# An antibody Fv against a MerR-type helix-turn-helix protein

The target is an HTH merR-type domain-containing protein from Chloroflexota, and the sequence used may be just one domain of it.

Target sequence: MPIRINGSIYYRTAEAARIAGVSRSTLLRWVEKGIIEDTPRRDRRGWRLFTEEAVKEIKREASTVEESEQCGRVSGRQ

Starting Fv: VH: EVQLQQSGAELVKPGASVKLSCTASGFTLSFLGVHWVKQRPEQGLEWIGRIGLNTGNTKYDPKFQGKATITADTSSNSAYLQLSSLTSEDTAVYYCSRVSLTGALEYWGQGTLVTVSA VL: DIQMTQSPSSLSASLGGKVTITCKASQDISKYLAWYQHKPGKGPRLLIHYGSNLQPGIPSRFSGSGSGRDYSFSISNLEPEDIATYYCLQTDSLATFGGGTKLEIK

Predicted complex (target, then binder):
């Protein structure tokens, strides 16, 4: 579910991952490894808020990465 | 076409500073960090550090702490490497590179030669 | 920080032959390891990412394998264009290149 703050749309980690086509654990691992930047914004409970722009960029990059597809989307048995 | 264009060669004196630039075209240097790498023929490749353009957060190899300063300008889609207190050991080719979601440095600039000469 | 030990530092082989280069990390790097070819006057060329995944456009005679701390890179059917220095790079925590392996064809 998108979150609107001052007219801007944000997504929590689970929704951001779903839109980008990767698992939540993959997205968090990318942030942890510094592959993508951590977001500066948090909600009142301390959960990450991704901008709509960030999610669109992550989705574009994820659709071109064979590794991400193997690790996050296609390896259901692992 | 995805391209990283680096600034031209530099000839500088010991003790000076130099600032190298890296400008992206064909993609945005937003959420995928920009890395800088030093190449000396006898020393191989050395990772210097990285920057995230949206936050400005940097990480450095400890060897380059105090020597290198990495900055970025999102409006010009550019990252910069400043080297201070130059010595002959800083003579090298310096590359910028963009990481991919695989964690690998996939796209590379053409390199900038810095020559430190007394 | 993670140290990478790359072996051997140099290597001489015959055309059509096979060579193997290894990298050992000081800790588990979860396959966040890539292999690069570097030729004088050119930027590094990414050959293999995530331990074993061949980049698009790279010939299948290049291969990588490994997990945990131990990774291997092989070139089979050596060609003259393979004369280069090869590096591993870990990106699990910060980033660290191996010391490099200079390949010569005799």
């Amino acid at each position: 579910m998108p979150i609107r703050i001052n007219g801007s749309i944000y997504y929590r980690t689970a929704e951001a991952a779903r839109i980008a086509g990767v698992s939540r654990s993959t997205l968090l691992r990318w942030v942890e490894k510094g592959i993508i930047e951590d977001t500066p914004r948090r909600d009142r409970r301390g959960w990450r808020l991704f901008t709509e722009e960030a999610v669109k960029e992550i989705k574009r990059e994820a659709s071109t990465v064979e590794e991400s597809e193997q690790c996050g989307r296609v390896s259901g048995r692992q | 076409e995805v391209q990283l264009q680096q600034s031209g060669a530099e000839l500088v004196k010991p003790g000076a500073s130099v600032k190298l630039s890296c400008t992206a075209s064909g993609f945005t240097l937003s959420f995928l960090g920009v890395h800088w790498v030093k190449q000396r023929p006898e020393q191989g490749l050395e990772w210097i550090g990285r920057i995230g353009l949206n936050t400005g957060n940097t990480k450095y190899d400890p060897k380059f702490q105090g020597k290198a300063t990495i900055t970025a300008d999102t409006s010009s889609n550019s990252a910069y490497l400043q080297l201070s207190s130059l010595t002959s050991e800083d003579t090298a080719v310096y590359y910028c590179s963009r990481v991919s979601l695989t964690g690998a440095l996939e796209y590379w600039g053409q390199g900038t030669l810095v020559t430190v000469s007394a | 920080d993670i140290q990478m030990t790359q072996s051997p530092s140099s290597l001489s082989a015959s055309l059509g032959g096979k060579v193997t280069i290894t990298c050992k990390a000081s800790q588990d790097i979860s396959k966040y390891l890539a292999w690069y070819q570097h030729k004088p006057g050119k930027g590094p060329r990414l050959l293999i990412h995530y331990g074993s995944n061949l980049q698009p456009g790279i010939p299948s005679r290049f291969s990588g394998s490994g997990s945990g701390r131990d990774y291997s890179f092989s070139i089979s059917n050596l060609e003259p264009e393979d004369i280069a220095t090869y590096y591993c790079l870990q990106t699990d925590s910060l980033a660290t290149f191996g010391g490099g392996t200079k390949l010569e064809i005799k």

The site spans a helix carrying W30 and K33, the loop from G34 to P40, and an acidic helix carrying E57 and E61. Binder residues are marked HC (heavy chain) or LC (light chain), and unmarked residues are the target's. Numbering is sequential along each chain and follows no antibody scheme.

All structures and binding outcomes here are predictions, untested by experiment. Each mutant is built on and compared with the baseline, meaning the best design so far.

## CDR-H1, CDR-H2 and the loop around E37

The first mutant combines HC R50->L, HC L53->H and LC T91->Q. HC R50 grazes K33 and G34, HC L53 makes a backbone hydrogen bond to E37, and LC T91 brushes K33. The set is computed to be unfavorable, and the starting design remains the baseline. No reliable pose emerges, so there are no new contacts to show which mutation is responsible.

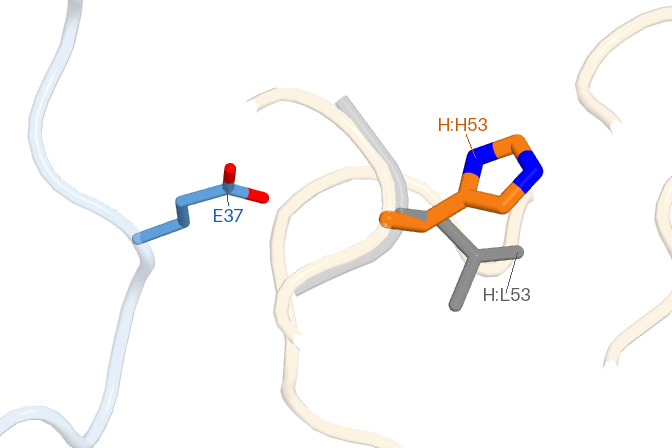
HC L53->H beside E37, with the old side chain in gray, the new one in orange and target residues in blue. The close-ups each come from a single predicted structure, whose polar contacts are dashed; the text goes by what most predictions agree on, which may be fewer bonds.

HC F31->G and HC G33->A both lie in CDR-H1. HC F31 packs against E57 and shares a backbone-to-backbone hydrogen bond with E37, while HC G33 only skims I35. The modelled interaction gets much stronger, and this mutant becomes the baseline.

The pose shifts. HC G31 keeps the backbone pairing and adds another hydrogen bond to E37, and HC A33 pairs its backbone with that of I35. HC N54 gains a hydrogen bond to E37, though HC T55 stops packing there. E57 now meets HC T28 and forms a salt bridge with HC R98. Removing the ring may let CDR-H1 lie closer along the target loop, but the two mutations cannot be credited separately.

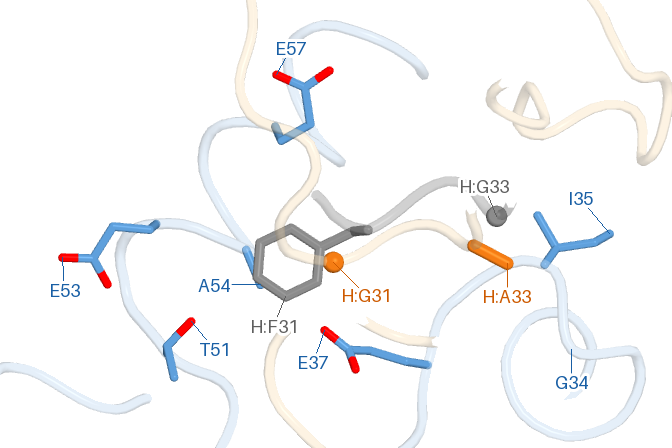
HC F31->G and HC G33->A with G34, I35, E37 and E57.

In CDR-H2, HC R50->Y and HC G52->S replace an arginine lightly touching K33 and G34 and a glycine just reaching E37. The mutant underperforms badly in silico and has no dependable pose. Such light contacts hardly explain the loss, though the CDR's shape may depend on either residue.

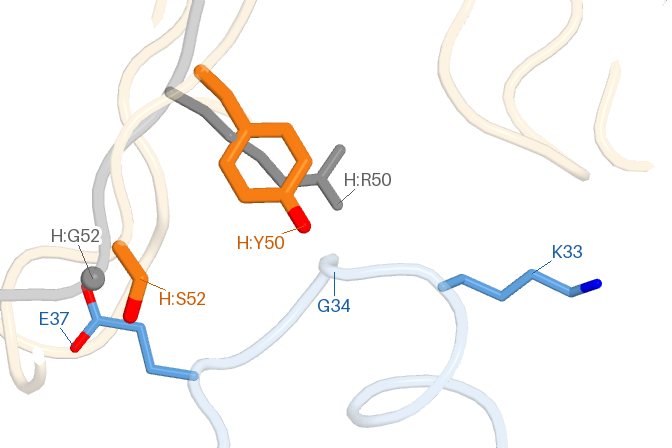
HC R50->Y and HC G52->S near K33, G34 and E37.

## The heavy-chain face from I35 to V65

HC R50->L is next paired with HC G103->I in CDR-H3. The arginine sits at the edge of K33 and G34, and the glycine at the edge of I35. This pair is computed to be strongly unfavorable, with no trustworthy placement of the Fv. A branched side chain might crowd CDR-H3, although losing the arginine could equally be the cause.

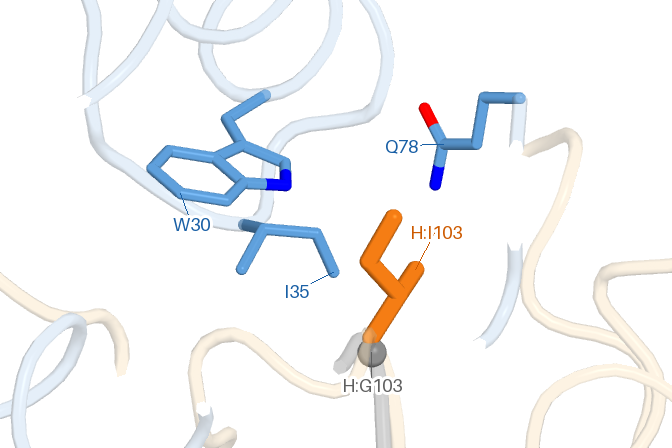
HC G103->I with W30, I35 and Q78.

HC F27->L and HC L32->A shrink two CDR-H1 side chains. HC F27 grazes E57 and R60, while HC L32 packs against I36 and E61. The modelled interaction gets far weaker, and the pose becomes uncertain. Alanine is probably too short to fill the leucine's place between the target's loop and helix, and the phenylalanine may help support the CDR.

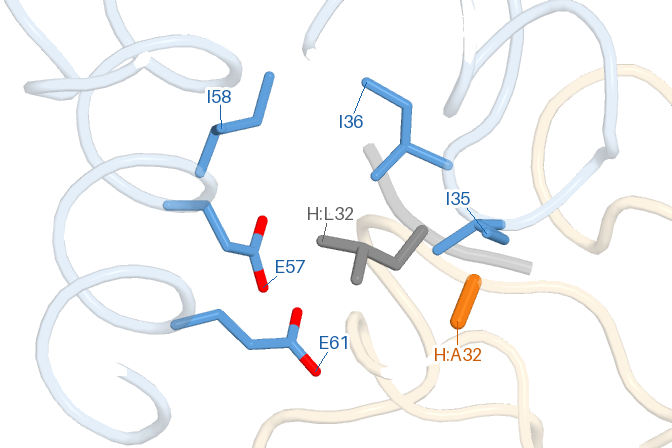
HC L32->A with I35, I36, E57, I58 and E61.

With HC N54->L and HC T102->L, two polar residues become leucine. HC N54 hydrogen-bonds to E37 through both backbone and side chain and lies against E37 and P40, while HC T102 rests on V65. In silico, the mutant underperforms by a wide margin.

HC L54 retains the backbone bond and packing at E37 but loses the side-chain bond and the P40 contact. HC L102 reaches S68 as well as V65, and HC Y107 stops packing against E61. A plausible cost is placing a nonpolar group beside a carboxylate that had a hydrogen-bond donor.

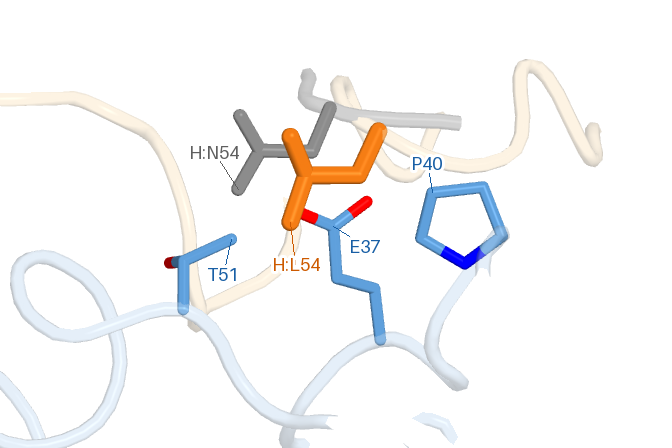
HC N54->L with E37, P40 and T51.

HC R98->A and HC T102->W both change CDR-H3. The arginine forms salt bridges with E57 and E61, though it also lies near the like-charged R60, and the threonine packs against V65. The combination is computed to be highly unfavorable and yields no credible pose. Alanine cannot complement the acidic helix, which is a likely cost, and the tryptophan's bulk may add to it.

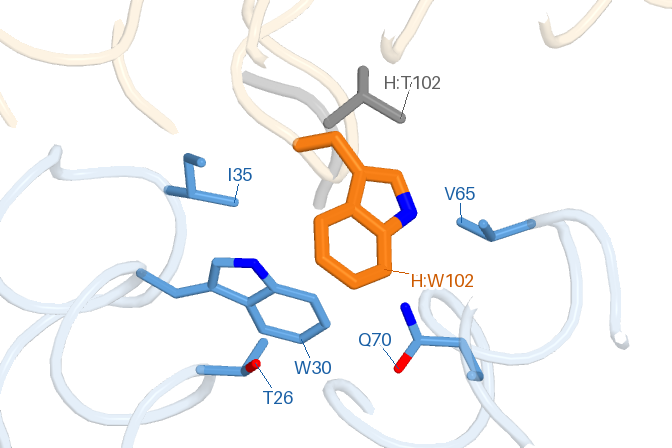
HC T102->W with W30, I35, V65 and Q70.

HC G31->K and HC G52->H put side chains on two glycines facing E37. HC G31 hydrogen-bonds to it through the backbone, and HC G52 has only a glancing contact. The modelled interaction weakens sharply, leaving no settled pose. Lysine might seem suited to an acidic neighbor, but limited room at either position may matter more than charge.

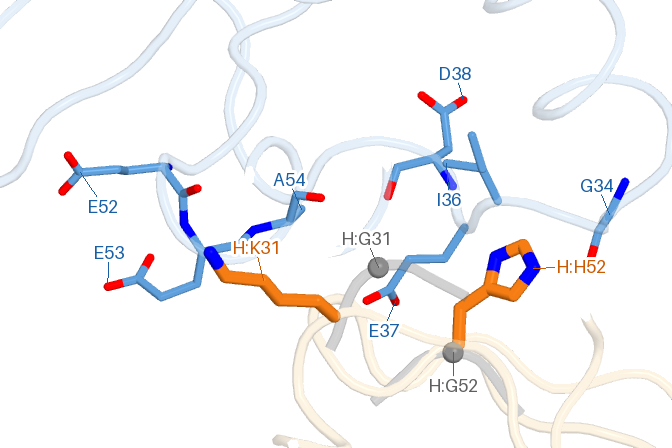
HC G31->K and HC G52->H, laid onto the baseline's pose, with G34, I36, E37 and D38.

Another mutant carries HC L32->Y, HC S100->N and LC P56->I. HC L32 packs against I36 and E61, HC S100 skims I35 and E61, and LC P56 has no consistent target contact. It heavily underperforms the baseline in silico.

HC Y32 keeps the leucine's partners, adds E57 and hydrogen-bonds to E61, while contacts at the other two positions are unchanged. HC T55 packs against E37 again and HC R98 moves away from R60, but HC Y107 loses its hydrogen bond and packing with E61. The new tyrosine may simply displace an existing partner of E61, although that exchange does not clearly explain so large a drop.

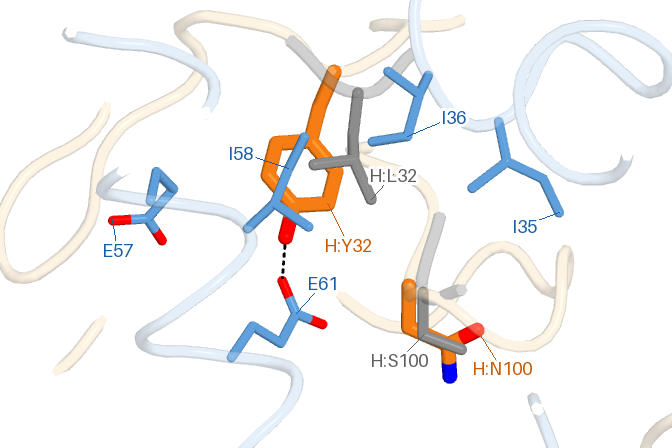
HC L32->Y and HC S100->N with I35, I36, E57 and E61.

HC R50->I comes with HC Y107->W. The arginine brushes K33 and G34, and the tyrosine packs against E61 and hydrogen-bonds to it. The change is computed to be very unfavorable, and the Fv finds no reliable position. Tryptophan lacks the hydroxyl that suits a carboxylate. Every mutant replacing HC R50 also loses its pose, which suggests a structural role, though none changes it alone.

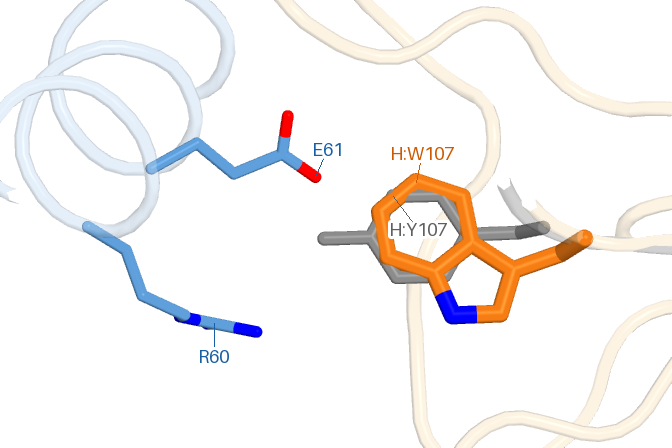
HC Y107->W with R60 and E61.

## Around W30, I35 and K33

HC V99->L lengthens a side chain that packs against I35, and LC Y32->G removes a ring that lies against K33. The modelled interaction gets much weaker, with no convincing pose. Glycine would leave the lysine's long side chain uncovered, and leucine may fit poorly in the valine's space.

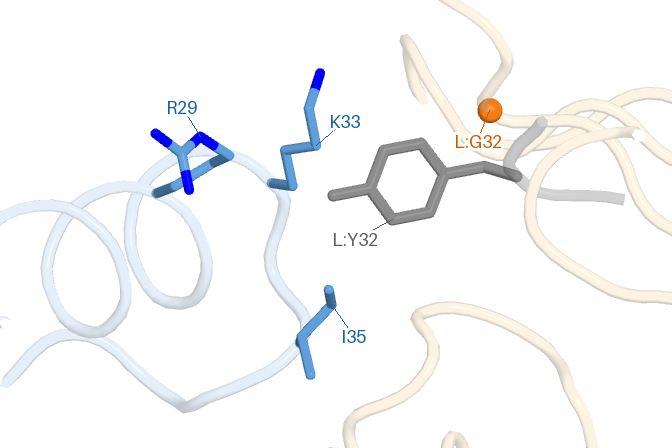
LC Y32->G with R29, K33 and I35.

HC T28->K, HC G52->Y and HC L101->D span all three heavy-chain CDRs. HC T28 contacts E57, and HC G52 grazes E37. HC L101 packs among W30, E61 and A62, with a backbone hydrogen bond to W30. The mutant falls far short of the baseline in silico and cannot be placed with confidence. Aspartate would bring a negative charge into a largely nonpolar spot beside E61. This is also another mutant that adds a side chain at HC G52 and loses its pose.

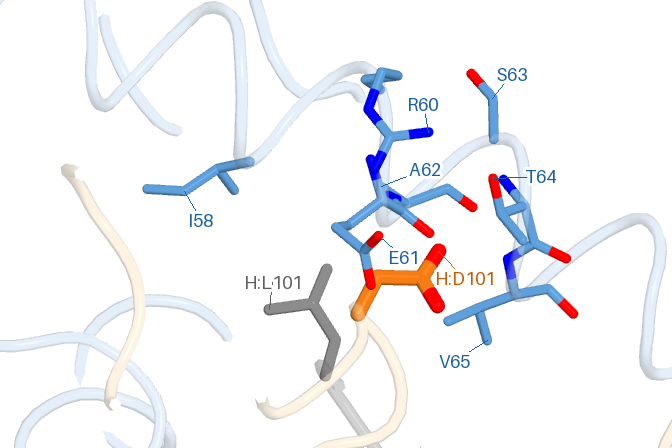
HC L101->D, laid onto the baseline's pose, with I58, E61, A62 and V65.

HC G31->Y and HC L101->I alter the glycine whose backbone bonds to E37 and the leucine lodged against W30, E61 and A62. Together they are computed to be markedly unfavorable, and no dependable pose results. A ring at HC 31 may obstruct the close approach to E37, although the starting design does dock with phenylalanine there. Isoleucine branches nearer the backbone than leucine and may suit the pocket less well.

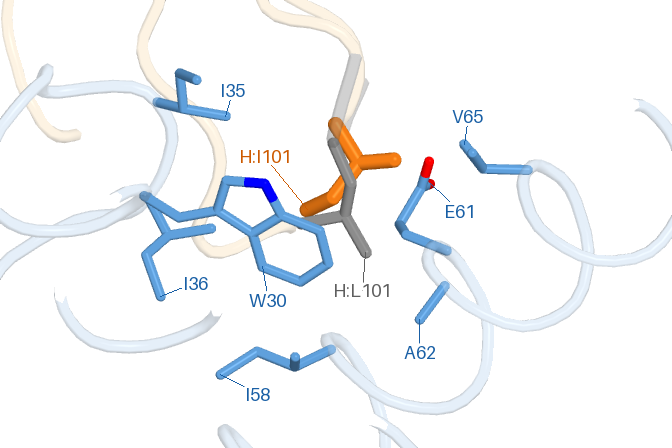
HC L101->I with W30, I35, I36, E61 and A62.

## CDR-H2 and the light-chain rim

HC L53->P replaces a residue with a backbone hydrogen bond to E37, and HC T58->A replaces one with no lasting target contact. This mutant outperforms the baseline in silico and takes its place.

HC P53 loses the hydrogen bond and only brushes E37, HC A58 stays clear of the target, and HC T28 no longer packs against E57. The contacts do not explain the gain. Proline may stiffen CDR-H2 in a useful shape, but its effect is not separated from the alanine's.

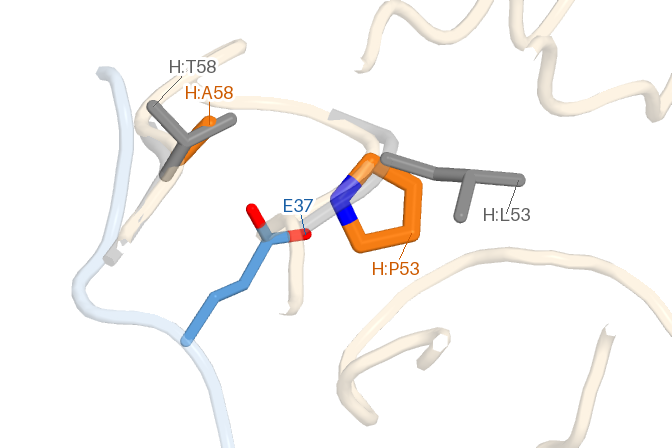
HC L53->P and HC T58->A, with E37 on the target.

HC N57->D, LC Y32->R and LC Y50->L come together. Of the old residues, only LC Y32 contacts the target consistently, by packing against K33. The modelled interaction gets stronger, and all three mutations enter the baseline.

LC R32 still packs against K33, despite bringing positive charge close to it and to R29. LC D92 gains a backbone hydrogen bond to K33, while HC D57 and LC L50 make no stable contact. Arginine's long side chain may preserve the cover that glycine could not give, but the gain cannot be assigned to one mutation.

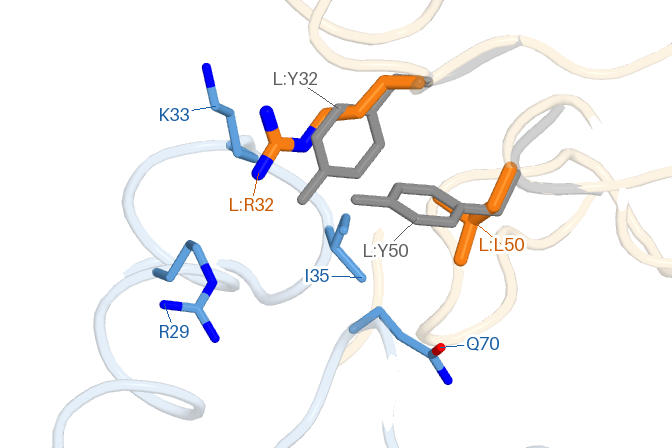
LC Y32->R and LC Y50->L with R29, K33, I35 and Q70.

## CDR-H1 beside I35 and I36

HC L32->N and HC A33->I change adjacent residues. In this baseline the leucine packs against E57, I58 and E61, and the alanine pairs its backbone with I35. The result is computed to be strongly unfavorable.

The pose shifts. HC N32 trades the packing for a hydrogen bond to E57, and HC I33 trades its backbone bond for packing against I36 and E37. HC S30 loses E53 and A54, and HC R50 loses G34. New contacts form from HC L101 to I35, LC H49 to S68 and LC L50 to E69, but apparently do not compensate. Losing the leucine's fit is a likely cause, in keeping with the alanine and tyrosine mutants at that position.

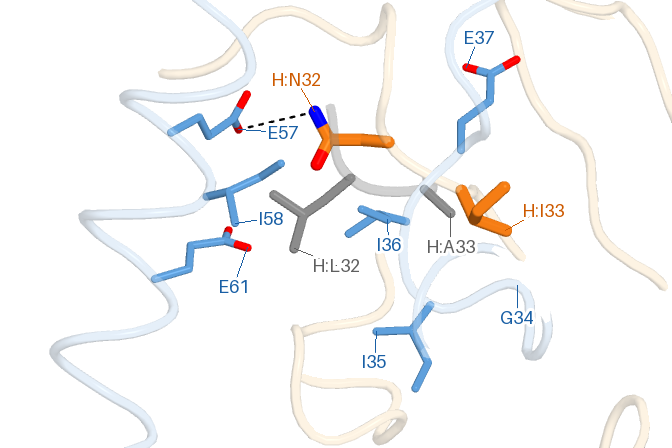
HC L32->N and HC A33->I with I35, I36, E37, E57, I58 and E61.

HC A33->F is combined with HC T102->S. The alanine holds the backbone hydrogen bond to I35, and the threonine lightly touches I35 and V65. The modelled interaction is essentially unchanged, so the baseline stays.

HC F33 gives up that bond but lies along G34, I35, I36 and E37, while HC S102 leaves the target. HC F27 gains packing against E57, HC L32 exchanges E57 for I36, HC S30 swaps its hydrogen bond to A54 for packing, and HC R50 loses G34. The ring's broad contact may offset these losses, which suggests that bulk at HC 33 need not be harmful.

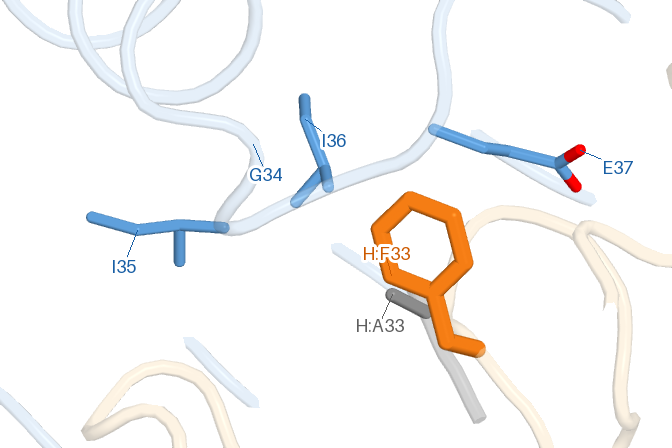
HC A33->F with G34, I35, I36 and E37.

## The resulting design and what the target favors

The best design carries HC F31->G, HC G33->A, HC L53->P, HC N57->D, HC T58->A, LC Y32->R and LC Y50->L. It far outperforms the starting Fv in silico, though confidence in its predicted interface is only moderate.

Final Fv: VH: EVQLQQSGAELVKPGASVKLSCTASGFTLSGLAVHWVKQRPEQGLEWIGRIGPNTGDAKYDPKFQGKATITADTSSNSAYLQLSSLTSEDTAVYYCSRVSLTGALEYWGQGTLVTVSA VL: DIQMTQSPSSLSASLGGKVTITCKASQDISKRLAWYQHKPGKGPRLLIHLGSNLQPGIPSRFSGSGSGRDYSFSISNLEPEDIATYYCLQTDSLATFGGGTKLEIK

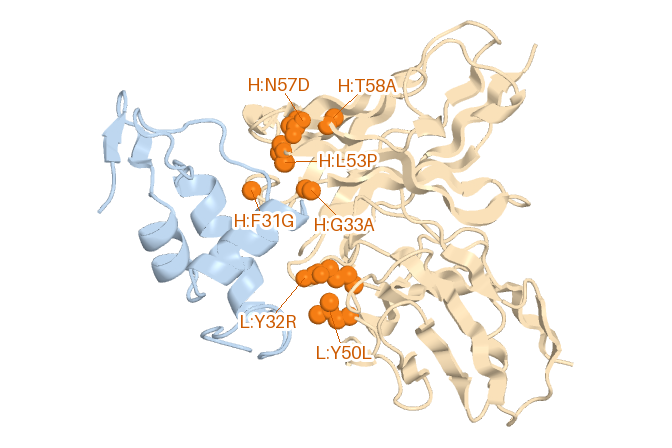
The final complex, with the target in pale blue, the binder in pale orange and side chains that differ from the start as orange spheres.

The predictions favor a binder that lies close along the target loop from I35 to E37. Glycine at HC 31 and alanine at HC 33 pair with its backbone, though phenylalanine at HC 33 appears tolerated. Small polar residues, HC N54 and HC T55, hydrogen-bond to E37, with proline accepted beside them at HC 53.

Aliphatic side chains supply the main packing: HC L32 against E57, I58 and E61, HC V99 against I35, and HC L101 among W30, I36, E61 and A62. The acidic helix takes a salt bridge from HC R98 to E61 and a hydrogen bond from HC T28 to E57. K33 is met by an acid at LC 92 and a long or aromatic side chain at LC 32.

The predictions argue against adding side chains at HC G31, HC G52 or HC G103, enlarging HC T102, making HC N54 nonpolar, or replacing HC R50, HC R98, HC Y107 or either packing leucine. Because every mutant carries several mutations, these preferences are inferences from combinations.